User: The target is a DUF2190 domain-containing protein from bacterium BRH_c32, and the binder is an antibody Fv.

Target sequence: MFTEQPGIVVNHKVTVAMSKGAFVNLAGDGVPMNVKGLGVVIADTSAGDAAPVVINGIAMVTSGGAIAVGDPVISDMMGRAVVQGAVDTKHIMGYALDAAAGSNNMIRIRLV

Starting binder: VH: QVQLQQSGTELKKPGASVKISCKATGYTITRYIMEWIKQRPGHGLEWIGEIYLLEDEINYNENFKGKATFTANTSSNTVYMQLSSLTSEDSAVYYCARYAPFIGLDYWGQGTLVTVSA VL: DIVMTQSQKFMSTSVGDRVSVTCKASQNIYGNIAWYQEKPGQSPKTLIYSENKRASGVPDRFTGSASGTDFTLTITNVQSEDLAEYFCQQLYNFPYTFGGGTKLEIK

Where do they meet?

Advisor: All structures and outcomes here are predictions, with no binding measurements behind them. Numbering is sequential along each chain, not by an antibody scheme.

The site is mostly loops. The heavy chain covers much of target N25 to V35 and reaches M78 and the helical H91. The light chain meets target M33, N34, M77, M78 and the stretch from V82 to A86. The starting binder is the reference until a design improves on it.

User: Heavy F102 in CDR-H3 rests against target M18, G30 and M78, with a backbone hydrogen bond to M77. Does the F102→L variant retain less affinity than the reference?

Advisor: Yes, it is predicted to retain less. Leucine keeps target G30 and M78 but loses M18 and the bond to M77. The larger ring probably fills this methionine-lined spot better.

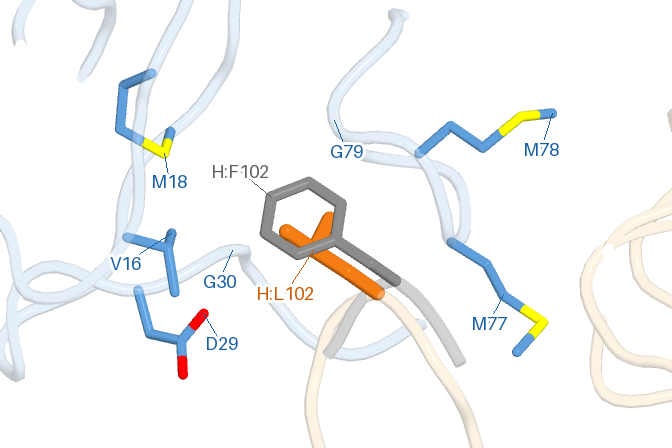
Heavy F102→L, old side chain gray and new orange, with target residues including M18, G30 and M78 in blue. Throughout, dashed lines are the polar contacts of just the one model drawn; only those that persist from model to model count as bonds in the text.

User: Light K53 touches target M78. Light Y92 lies against M33 and G85 and hydrogen-bonds to N34 and the V83 and G85 backbones. Is binding worse or better with light K53→A/Y92→T?

Advisor: Far worse, as modelled. Alanine has no lasting contact, and threonine only grazes target M33. Losing tyrosine's hydrogen bonds is a plausible cause, though either substitution could contribute.

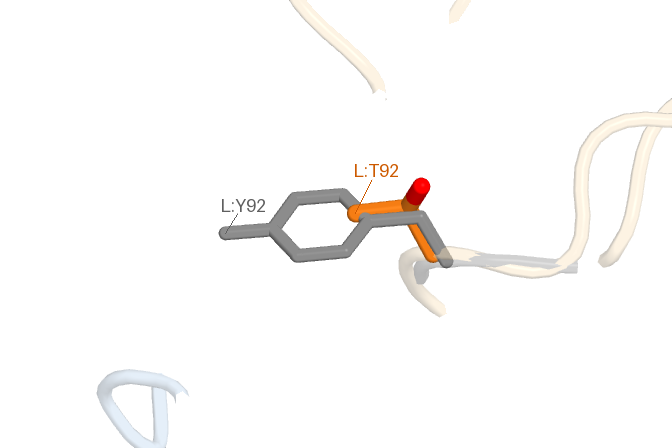
Light Y92→T, with the old binder overlaid on the new pose and no target residue near enough to draw.

User: Heavy E57 hydrogen-bonds to target H91, and light Y96 to N34 and the M33 backbone. After heavy E57→D/light Y96→R, does the antibody bind more or less avidly?

Advisor: More avidly, the prediction suggests, so this design becomes the reference. Aspartate keeps target H91 and adds a salt bridge to K90. Arginine keeps the M33 backbone bond, while light N93 now bonds to target N34 in place of light positions 92 and 96. The shorter acid may place its charge well for the lysine, but the credit belongs to the pair.

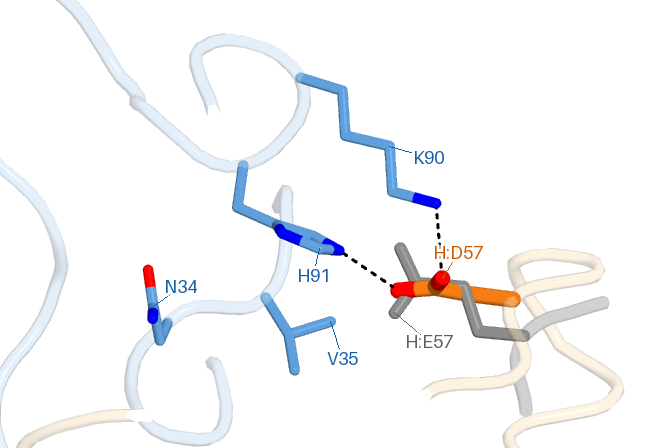
Heavy E57→D with target N34, V35, K90 and H91.

User: Heavy G104 in CDR-H3 just brushes target M77. How would binding shift with G104→F?

Advisor: It is predicted to stay about level, so glycine remains. The new ring and light S50 both meet target M77, while light N93 loses its bond to target N34. These changes may cancel out.

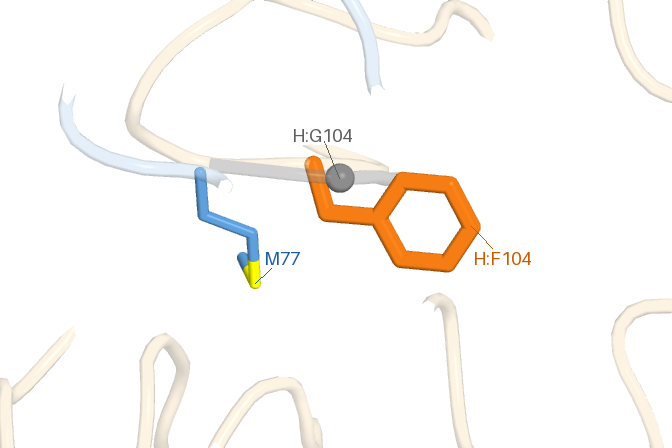
Heavy G104→F beside target M77.

User: Heavy I58 in CDR-H2 only skims target K90. Does the I58→F variant retain less affinity?

Advisor: No, predicted affinity is about the same, and the reference stands. Phenylalanine finds no lasting contact, suggesting that this position contributes little.

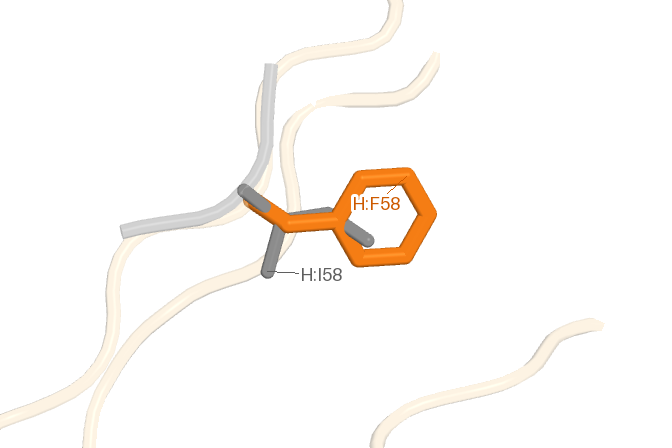
Heavy I58→F, with no target residue close enough to show.

User: Light Y92 in CDR-L3 now lies against target M33, V82, V83 and G85, bonding to the V83 and G85 backbones. Is binding worse or better with Y92→F alone?

Advisor: Worse, by prediction. The ring still meets target M33 and V82, and its backbone bonds to N34, but the bonds to V83 and G85 disappear. Phenylalanine lacks only the hydroxyl, so that group probably anchors tyrosine to the target backbone.

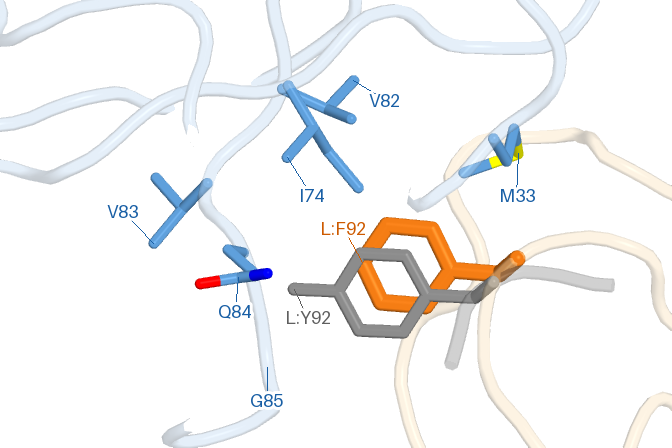
Light Y92→F with target M33, V82, V83 and G85.

User: Heavy Y32 grazes target D29, and heavy L54 rests on L26 and A27. After heavy Y32→G/L54→S, does the antibody bind more or less avidly?

Advisor: Less avidly, in the model. Neither new residue holds a target contact. Serine gives up a hydrophobic patch and glycine may loosen CDR-H1, so either could be responsible.

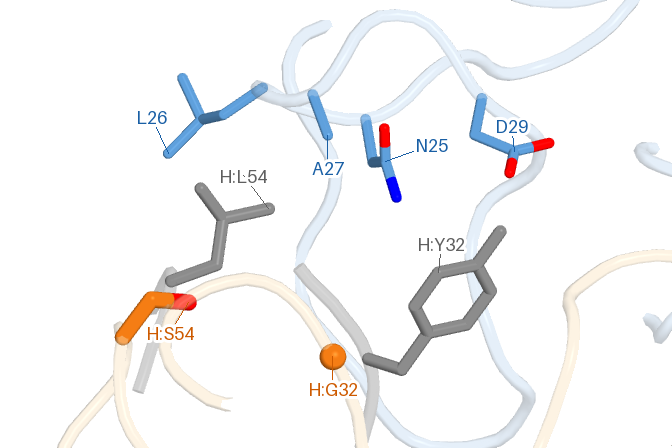
Heavy Y32→G/L54→S with target N25, L26, A27 and D29.

User: Heavy N59 lightly touches target K90 and H91. How would binding shift with heavy L54→V/N59→S, which also alters the side chain on target L26 and A27?

Advisor: It is expected to weaken. Valine scarcely reaches target L26, serine makes no steady contact, and heavy Y52 slips off target P32. Both replacements may simply be too short.

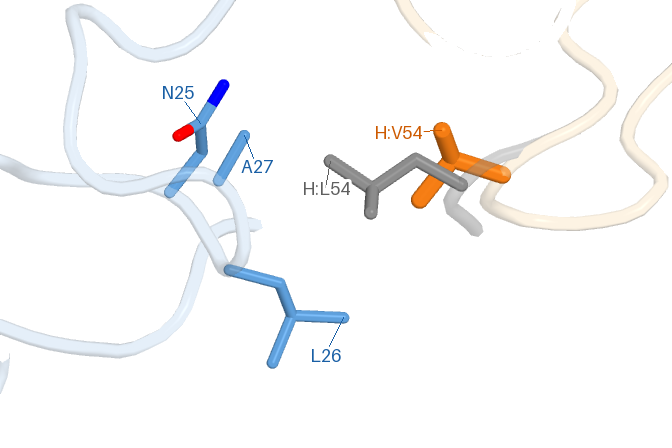
Heavy L54→V with target N25, L26 and A27.

User: Heavy Y99 sits on target P32 and bonds to the M33 backbone, while heavy F102 contacts M18, G30, M77 and M78. Does the Y99→L/F102→I variant retain less affinity?

Advisor: Yes, far less is predicted. Leucine merely brushes target N34, and isoleucine meets G30 and V31. Heavy I33 and Y52 also lose target P32, and heavy Y52 its bond to N25. Removing these CDR-H3 rings together seems to unsettle the grip around the target proline.

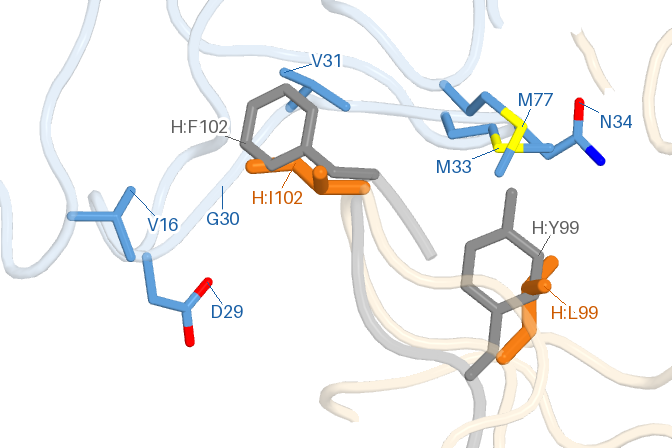
Heavy Y99→L/F102→I with target G30, V31, M33, N34 and M77.

User: Light N93 bonds to target N34 and touches G85 and A86, and light F94 leans on N34. Is binding worse or better with light N93→Y/F94→H?

Advisor: Much worse, as computed. Tyrosine bonds to the target G85 and A86 backbones but not to N34, which histidine hardly reaches. Light Y92 also loses its bond to target G85. The new bonds apparently cannot repay that disruption.

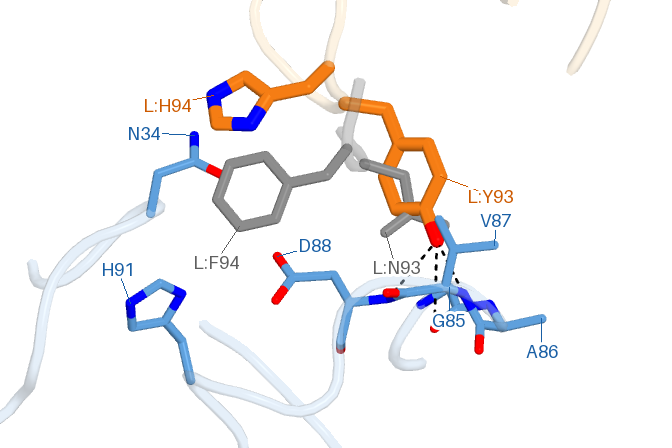
Light N93→Y/F94→H with target N34, G85, A86 and H91.

User: Heavy Y52 bonds to target N25 and covers P32 and V35, while light I33 skims M77. After heavy Y52→W/light I33→V, does the antibody bind more or less avidly?

Advisor: Less avidly, by prediction. Tryptophan touches the same target residues without the N25 hydrogen bond, and valine has no steady contact. Extra bulk may be a poor trade for that bond, although the light substitution could also matter.

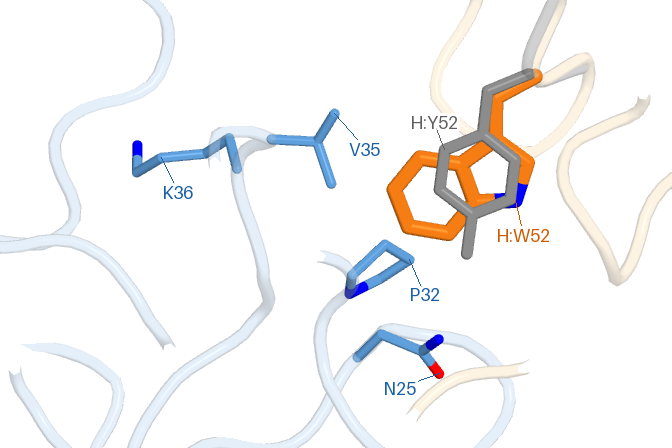
Heavy Y52→W with target N25, P32, V35 and K36.

User: Light L91 in CDR-L3 rests against target M77. How would binding shift with L91→P?

Advisor: It is predicted to strengthen, making this design the reference. Proline keeps target M77, while heavy I33, L54 and E55 gain target V35, N25 and K36, respectively. Some contacts go, including the bonds from heavy Y99 to target M33 and light N93 to target N34. Proline may restrain the loop favorably, but the contacts alone do not explain the gain.

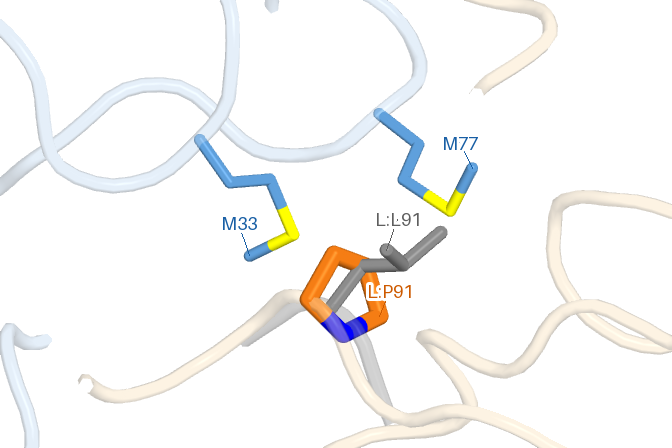
Light L91→P with target M33 and M77.

User: Heavy L54 now spans target N25, L26 and A27. Does the L54→I variant retain less affinity?

Advisor: Yes, its computed affinity is lower. Isoleucine keeps target L26 and A27 but misses N25, and heavy I33 and E55 lose target V35 and K36. Since the serine and valine designs also fall behind, leucine's reach and branching probably matter beyond hydrophobicity.

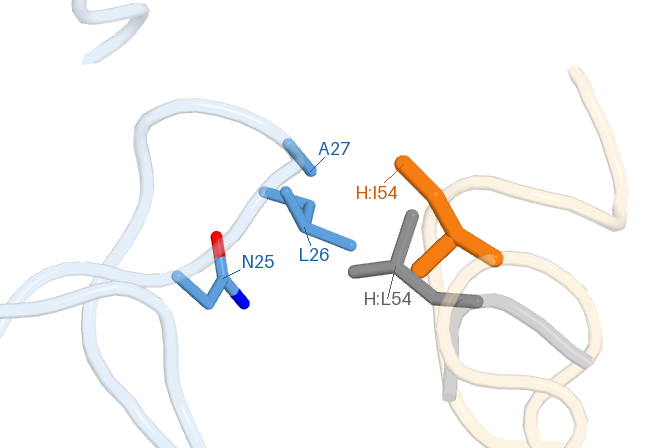
Heavy L54→I with target N25, L26 and A27.

User: Light S50 touches target M78, and light Y92 engages M33, N34, V83 and G85. Is binding worse or better with light S50→Q/Y92→V?

Advisor: Worse, as modelled. Glutamine keeps target M78 and adds packing and a backbone bond at M77, but valine retains only M33. Tyrosine's lost bonds probably outweigh the gain, consistent with its other replacements.

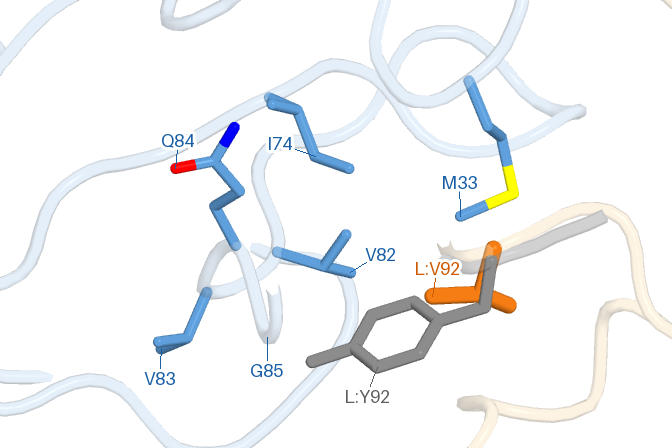
Light Y92→V with target M33, V82, V83 and G85.

User: Heavy N59 grazes target K90 and H91. Light N32 touches M33 and M77 and bonds to the M77 backbone. After heavy N59→W/light N32→H, does the antibody bind more or less avidly?

Advisor: Less avidly, the model suggests. Tryptophan only skims target D88 and H91. Histidine keeps M33 but trades M77 for D76, and light P91 loses target M77 too. Releasing that methionine may be the cost, though neither substitution is isolated.

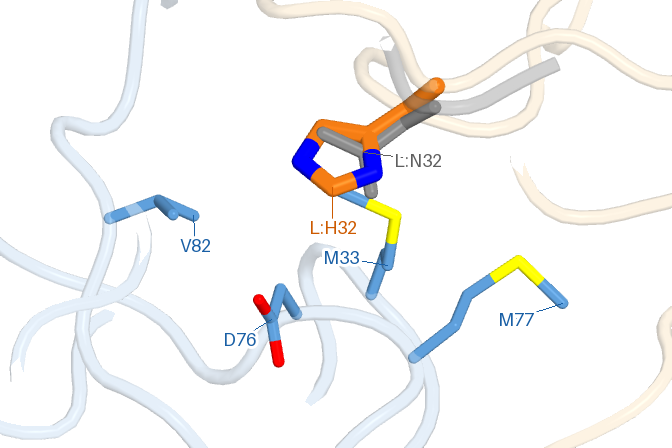
Light N32→H with target M33, D76, M77 and V82.

User: Which design is best overall?

Advisor: The one carrying heavy E57→D and light L91→P/Y96→R. It is predicted to bind far better than the start, with a confidently modelled interface.

Final binder: VH: QVQLQQSGTELKKPGASVKISCKATGYTITRYIMEWIKQRPGHGLEWIGEIYLLEDDINYNENFKGKATFTANTSSNTVYMQLSSLTSEDSAVYYCARYAPFIGLDYWGQGTLVTVSA VL: DIVMTQSQKFMSTSVGDRVSVTCKASQNIYGNIAWYQEKPGQSPKTLIYSENKRASGVPDRFTGSASGTDFTLTITNVQSEDLAEYFCQQPYNFPRTFGGGTKLEIK

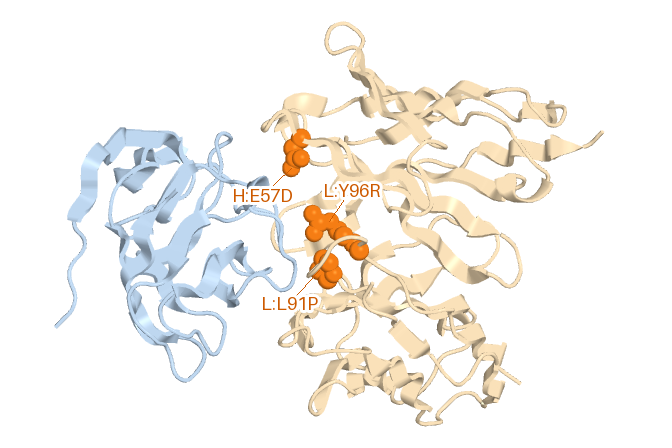
The whole final complex, target pale blue and binder pale orange, with side chains that differ from the start as orange spheres.

User: What does this target want from a binder?

Advisor: The predictions favor aromatic side chains against its loops: heavy Y52 and Y99 around target P32, heavy F102 at G30 and M78, light F94 at N34, and light Y92 bonding to the V83 and G85 backbones. They also favor leucine at heavy 54 against target N25 to A27, and proline at light 91 against M77. Single substitutions support heavy L54 and F102 and light P91 and Y92, while the rest relies on paired changes.

Among polar residues, they favor heavy D57 near target K90 and H91 together with light R96 at the M33 backbone, and keeping light N32 at target M77 and light N93 by G85 and A86. They argue against shrinking the aromatic residues, removing the light Y92 hydroxyl or reshaping heavy L54. Adding phenylalanine at heavy 58 or 104 brings no predicted gain.